# Shaping a helical minibinder against a TlpA disulfide reductase

The target is a TlpA family protein disulfide reductase from Sphingomonadales, and the starting design is a 63-residue minibinder.

Target sequence: MLASPVLAKPPKVGQPAPPFSAKLLDGTKISSADLAGKVVIINFWATWCAPCREEMPLLGTWMKVNGPNGLMIIAVTQEMGLPLAKLKKVTDPIGLPISNSFRGNYADLGGVPTNYVIDRGGVLRYAKAGAFTIEQLNALLLPLLNTPAPASAMSPATAP

Starting design: MKLLKKFEKYYKKAKKKAAKSGSKEDKQLAKNTKKFLKLFRKLDKKVWSLFDDSDDGKKKKKR

Two binder helices meet the target. From helix 1, Leu3, Phe7 and Tyr10 cover a patch around the target's Leu58 and Ile134. Helix 2 runs from Phe36, beside the target's Trp62, past its Pro57 to Phe51, beside its Val90.

All structures and binding effects here are computed rather than measured, and may be mistaken. Each round alters the baseline, the best binder design so far.

## Helix 2, from its middle to its far end

Problem 1. True or false: W48M with F51W strengthens predicted binding.

Solution. True, predicted binding improves, and both changes enter the baseline. Trp48 lay against the target's Arg53, whereas Met48 rests on its Pro57. Replacing Phe51 with Trp51 keeps the target's Val90 and trades its Thr47 and Lys86 for Trp45 and Arg53. The broad indole may suit these aromatic and cationic neighbours, but neither change can be credited alone.

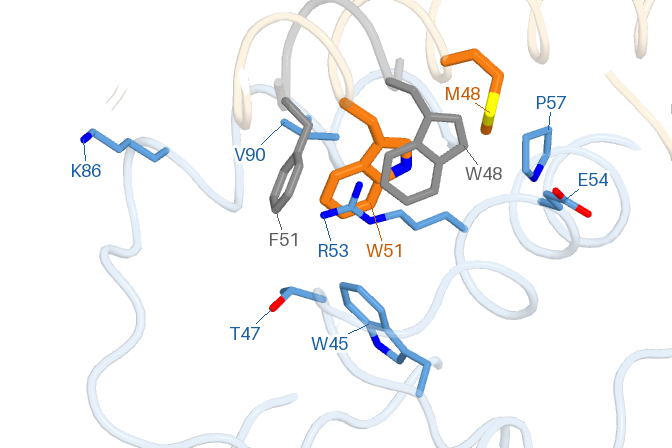
F51W and W48M, with old side chains gray, new ones orange, and target residues including Trp45, Arg53 and Pro57 blue. Only one of the repeated predictions is pictured each time, with dashes for its possible hydrogen bonds; the discussion ignores those that don't recur across predictions.

Problem 2. Evaluate F40H: better binder, worse binder, or equivalent?

Solution. A worse binder, by prediction. Phe40, midway along helix 2, covers the target's Pro57, Leu58 and Thr61. His40 stays against the proline and leucine and forms hydrogen bonds involving backbone atoms. These apparently cannot make up for putting a smaller, polar ring on a greasy surface.

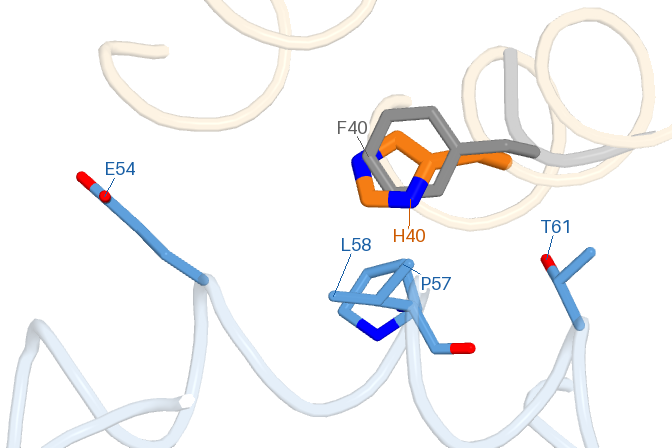
F40H beside the target's Pro57, Leu58 and Thr61.

Problem 3. What would you expect F40M to do to binding strength, if anything?

Solution. Probably weaken it greatly. Met40 retains the target's Leu58 and Thr61 but loses Pro57, as does the binder's Val47. A flexible chain seems a poor substitute for a flat ring against proline.

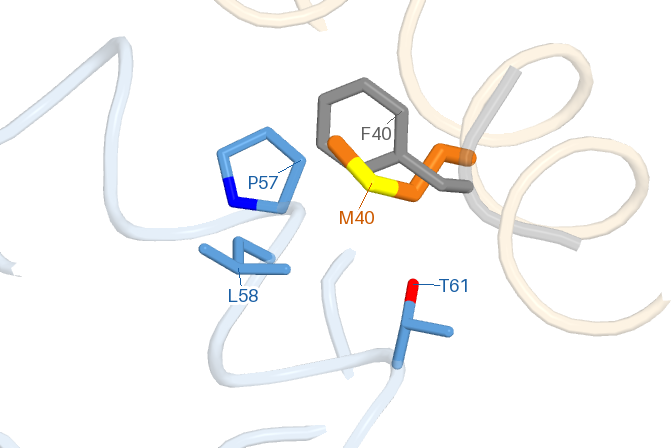
F40M with the target's Pro57, Leu58 and Thr61.

Problem 4. Can V47I be regarded as beneficial for engaging the target?

Solution. No, it is predicted to be detrimental. Val47 touches the target's Pro57 and Ile94, while Ile47 keeps only Ile94. The salt bridge from the binder's Asp55 to the target's Arg53 also goes. The extra carbon may nudge helix 2 out of a snug seat.

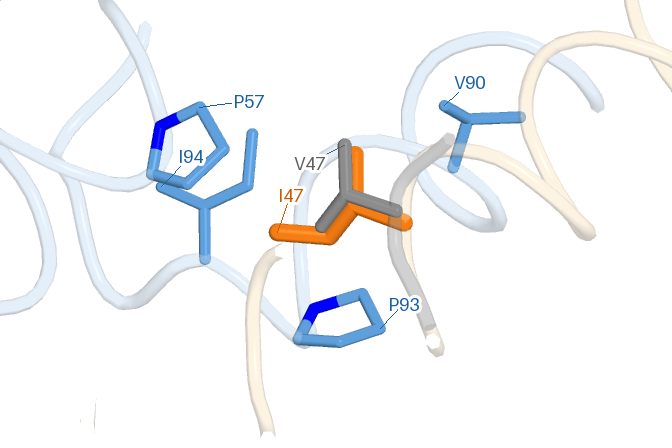
V47I near the target's Pro57 and Ile94.

Problem 5. Determine whether predicted binding rises after M48K with W51Y.

Solution. No, it falls. Lys48 gives up methionine's contact with the target's Pro57 and finds no lasting partner. Tyr51 meets the target's Thr47 and Arg53 but lacks tryptophan's reach to Trp45 and Val90. Either loss of nonpolar contact could be responsible.

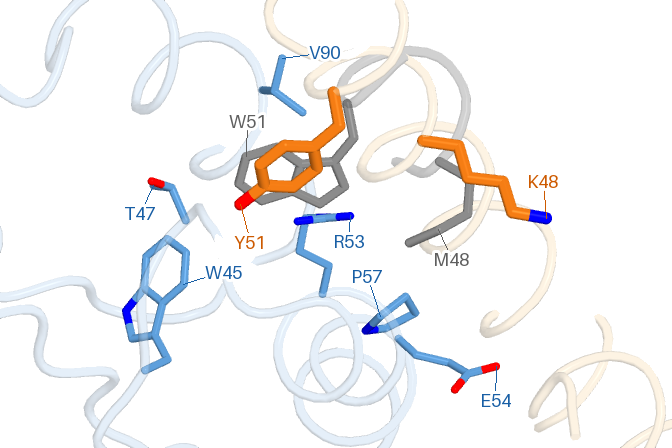
W51Y and M48K among the target's Trp45, Arg53, Pro57 and Val90.

## Around the target's Glu54 and Pro57

Problem 6. True or false: L3M strengthens predicted binding.

Solution. True, it improves, and Met3 joins the baseline. At the start of helix 1, Leu3 touched the target's Leu58 and Ile134. Met3 keeps Leu58 and exchanges Ile134 for Glu54. Its unbranched, nonpolar chain may lie more comfortably along the glutamate's carbon atoms.

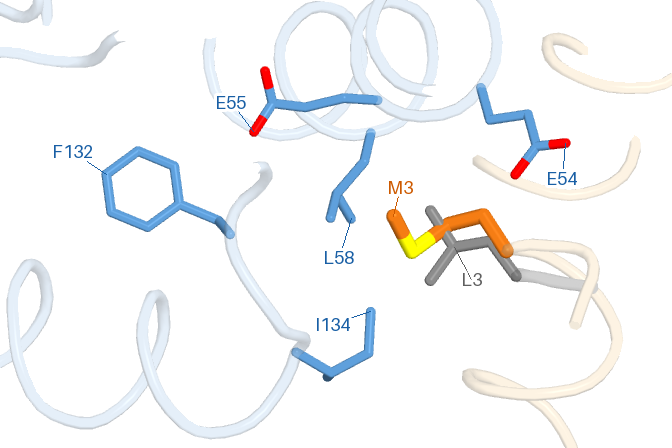
L3M beside the target's Glu54, Leu58 and Ile134.

Problem 7. Evaluate V47A with W51H: better, worse, or equivalent?

Solution. Far worse in prediction, with no reliable bound arrangement emerging. Val47 rested on the target's Pro57 and Ile94, and Trp51 on its Trp45, Thr47, Arg53 and Val90. Shrinking both plausibly removes too much support from this end of helix 2, though the new contacts are unknown.

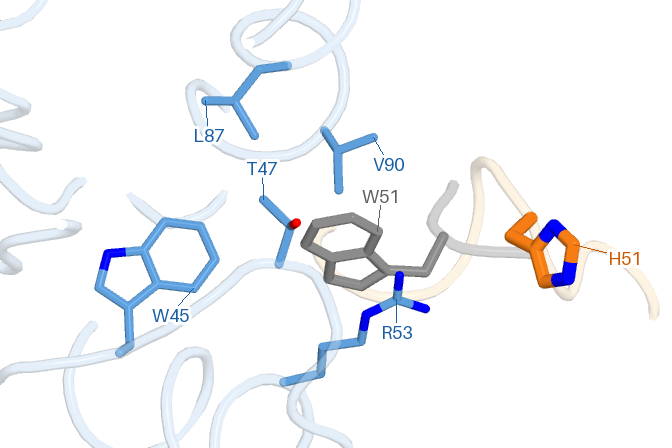
W51H, laid onto the earlier design's pose, near the target's Trp45, Arg53 and Val90.

Problem 8. What effect, if any, would you expect D44Y to have on binding?

Solution. Probably a strengthening, so Tyr44 is carried forward. Asp44, on helix 2, only grazed the target's Pro57. Tyr44 lies against Pro57 and Glu54 and hydrogen bonds to the latter, while the binder's Met48 leaves Pro57. Tyrosine offers both a ring and a hydrogen bond donor, and removing a negative charge near the glutamate may also help.

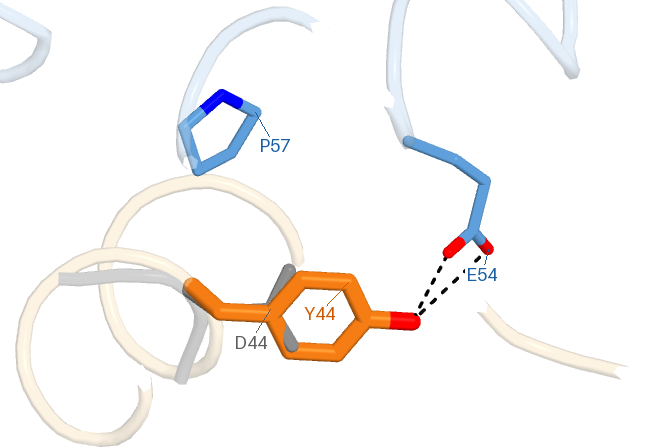
D44Y with the target's Glu54 and Pro57.

Problem 9. Can L43M be regarded as beneficial?

Solution. No, it is predicted to be inconsequential, and Leu43 stays. Both side chains extend from helix 2 to the target's Pro57, Gly60 and Ile94. This spot appears to accept either medium-sized hydrophobic shape.

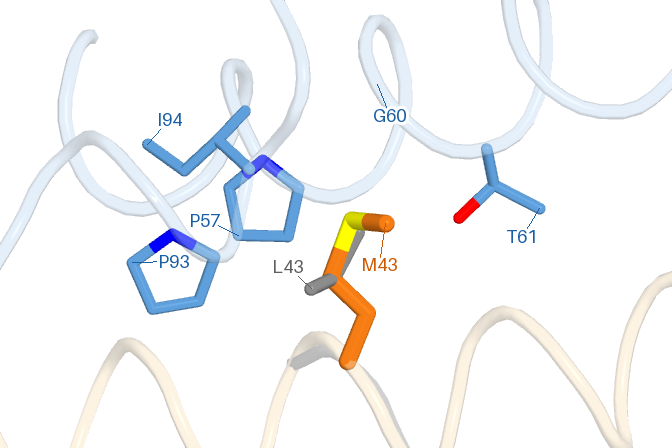
L43M against the target's Pro57, Gly60 and Ile94.

Problem 10. Determine whether predicted binding rises after F40L.

Solution. No, it falls sharply. Leu40 touches the same target residues as Phe40, namely Pro57, Leu58 and Thr61, so its partners alone do not explain the drop. Helix 1 does lose contact with the target's Glu54, Glu55 and Glu135. Since histidine, the only ring substituted here, costs less than methionine or leucine, a flat shape probably matters.

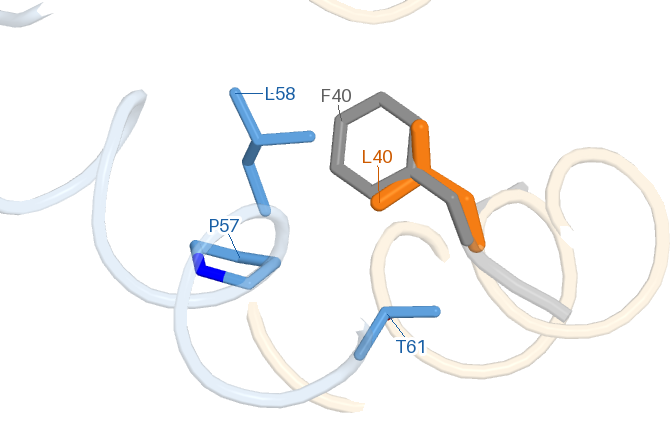
F40L over the target's Pro57, Leu58 and Thr61.

## The flanks of helix 2 and the face of helix 1

Problem 11. True or false: F36L with L50N strengthens predicted binding.

Solution. False; it gets weaker. Leu36 keeps the target's Thr61, Trp62 and Val65 but misses Leu58, which Phe36 reached. Further along helix 2, Leu50 covered the target's Val90 and Pro93. Asn50 keeps Pro93 and hydrogen bonds to the backbone of the target's Lys89, but leaves Val90. Both changes shed hydrophobic contact, and either may contribute.

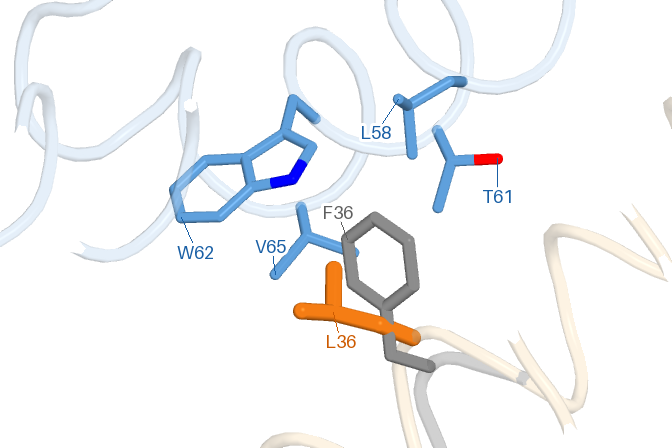
F36L beside the target's Leu58, Thr61, Trp62 and Val65.

Problem 12. Evaluate K6L: better, worse, or equivalent?

Solution. Equivalent in prediction, so Lys6 remains. On helix 1, lysine and leucine alike only brush the target's Ile134. Added hydrophobicity presumably earns little where the side chain hardly reaches the surface.

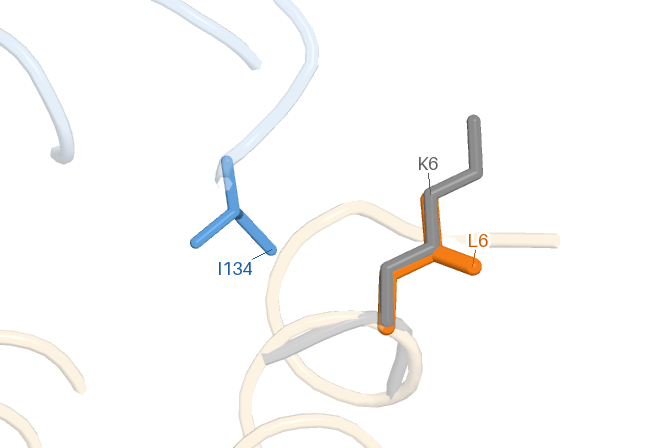
K6L near the target's Ile134.

Problem 13. What would you expect L50K to do to binding?

Solution. Probably weaken it. Lys50 still meets the target's Pro93 but loses Val90, just as Asn50 did. New contacts from the binder's Val47 and Trp51 do not rescue the design. With this change standing alone, there is firmer reason to infer that position 50 needs a nonpolar side chain.

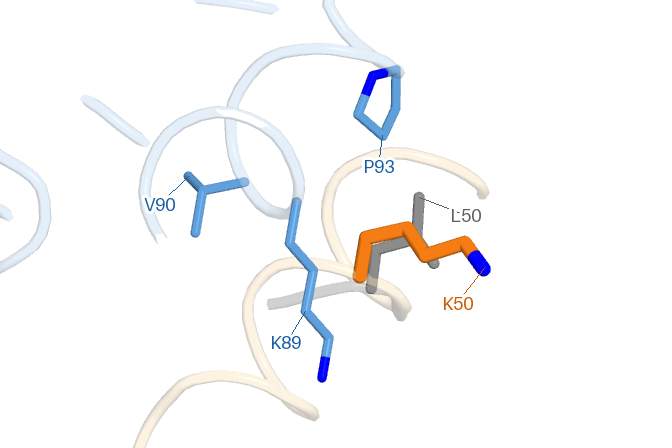
L50K beside the target's Lys89, Val90 and Pro93.

Problem 14. Can F7Y with L39M be regarded as beneficial?

Solution. No, the pair is predicted to be inconsequential and is not kept. Tyr7 covers the target's Leu58 and Ile134, as Phe7 does. On helix 2, Leu39 only skims the target's Thr61, Lys64 and Val65, while Met39 settles against Val65. Both swaps largely preserve the side chain's character, which may explain the tolerance.

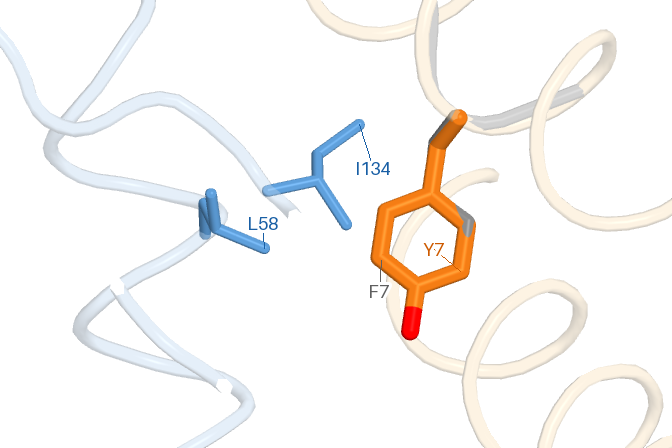
F7Y with the target's Leu58 and Ile134.

Problem 15. Determine whether predicted binding rises after F36Y.

Solution. No, it stays about flat, and Phe36 remains. Tyr36 holds the target's Thr61, Trp62 and Val65, loses Leu58, and adds a hydrogen bond to Asn66. The polar gain may simply offset the nonpolar loss.

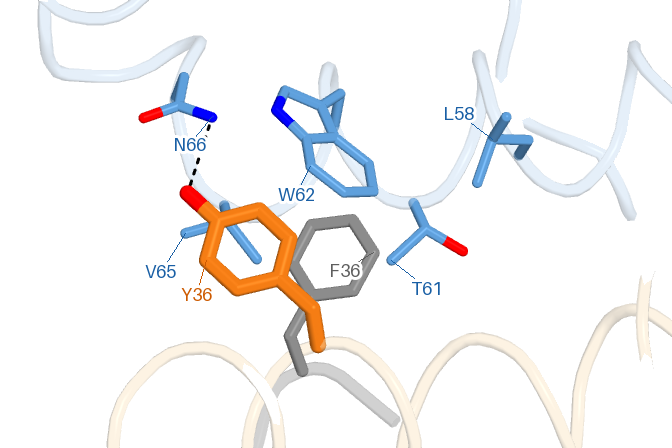
F36Y among the target's Leu58, Trp62, Val65 and Asn66.

Problem 16. True or false: M3H strengthens predicted binding.

Solution. False; it weakens. Met3 runs along the target's Glu54, Glu55 and Leu58, with a backbone hydrogen bond to Glu54. His3 still touches Glu54 and hydrogen bonds to the backbone of the target's Phe132, but loses the rest. Leucine and methionine both reach Leu58, suggesting that nonpolar cover there is worth more than the new bond.

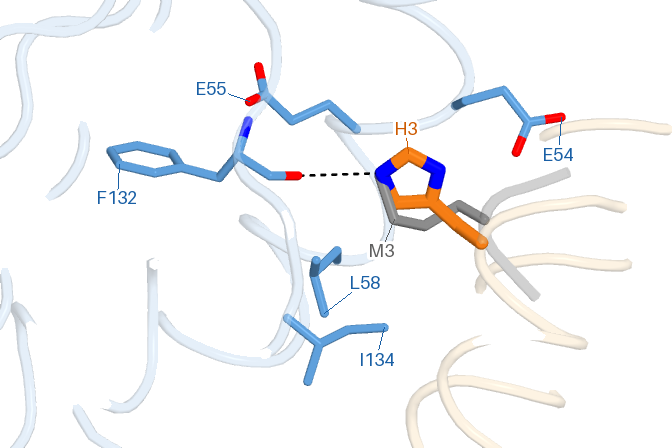
M3H near the target's Glu54, Glu55, Leu58 and Phe132.

Problem 17. Evaluate F7Q with L43E: better, worse, or equivalent?

Solution. A worse binder, as modelled. Gln7 keeps the target's Ile134 but loses the Leu58 contact that Phe7 made. Glu43 forms a salt bridge with the target's Lys64, giving up leucine's hold on Pro57, Gly60 and Ile94. The bridge seems insufficient payment for the lost hydrophobic contact, though the two changes cannot be separated.

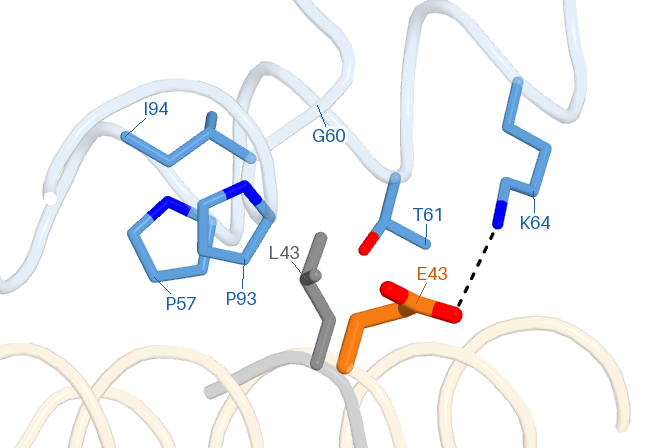
L43E with the target's Pro57, Gly60, Lys64 and Ile94.

Problem 18. What would you expect F36W with D55N to do to binding?

Solution. Probably weaken it greatly. Trp36 keeps the target's Trp62 and Val65 but loses phenylalanine's contacts with Leu58 and Thr61. In the loop after helix 2, replacing Asp55 with neutral Asn55 ends its salt bridge to the target's Arg53, although the binder's Asp52 forms one instead. An oversized ring, the missing charge, or both may be responsible.

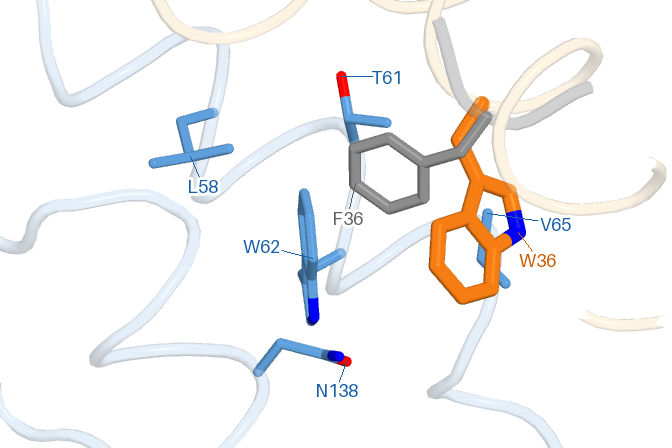
F36W beside the target's Leu58, Thr61, Trp62 and Val65.

## The assembled interface

The best design comes from round 8 and carries L3M, D44Y, W48M and F51W. It is predicted to bind far better than the start, with a confidently modelled interface.

Final design: MKMLKKFEKYYKKAKKKAAKSGSKEDKQLAKNTKKFLKLFRKLYKKVMSLWDDSDDGKKKKKR

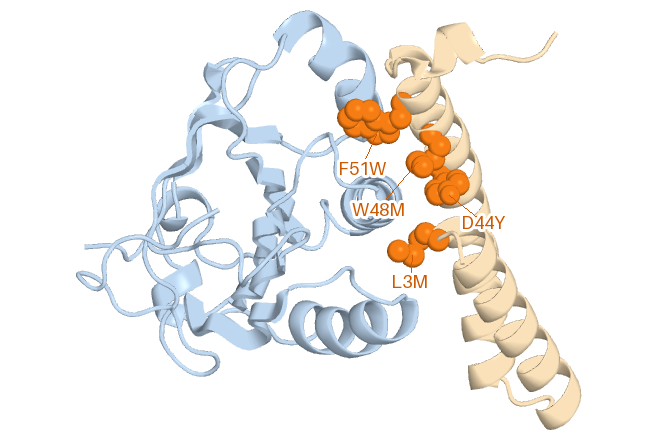
The whole final complex, target pale blue and binder pale orange, with side chains that differ from the start as orange spheres.

## What this target wants from a binder

The predictions favor close nonpolar cover centred on the target's Pro57 and Leu58. At binder position 40 they favor phenylalanine over every alternative tried. Around it, they favor compact valine at 47, leucine or methionine at 43, leucine at 50, and phenylalanine or tyrosine at 36.

Toward the target's Glu54, the preferred binder residues are flexible Met3 and Tyr44, with its ring and hydrogen bond. Trp51, facing the target's Trp45 and Arg53, is favored together with Met48, though neither is tested alone. The same caution applies to keeping an aromatic ring at binder position 7 and the charge of Asp55. The binder's Tyr10 meets the target's Ile134, Glu135 and Asn138 but is never varied, while the swaps at binder positions 6 and 39 show little effect.

The predictions argue against losing the ring at 40, enlarging 47, shrinking 47 and 51 together, or combining tryptophan at 36 with asparagine at 55. They also discourage polar replacements for the hydrophobic interface residues, even when these bring a new hydrogen bond or salt bridge.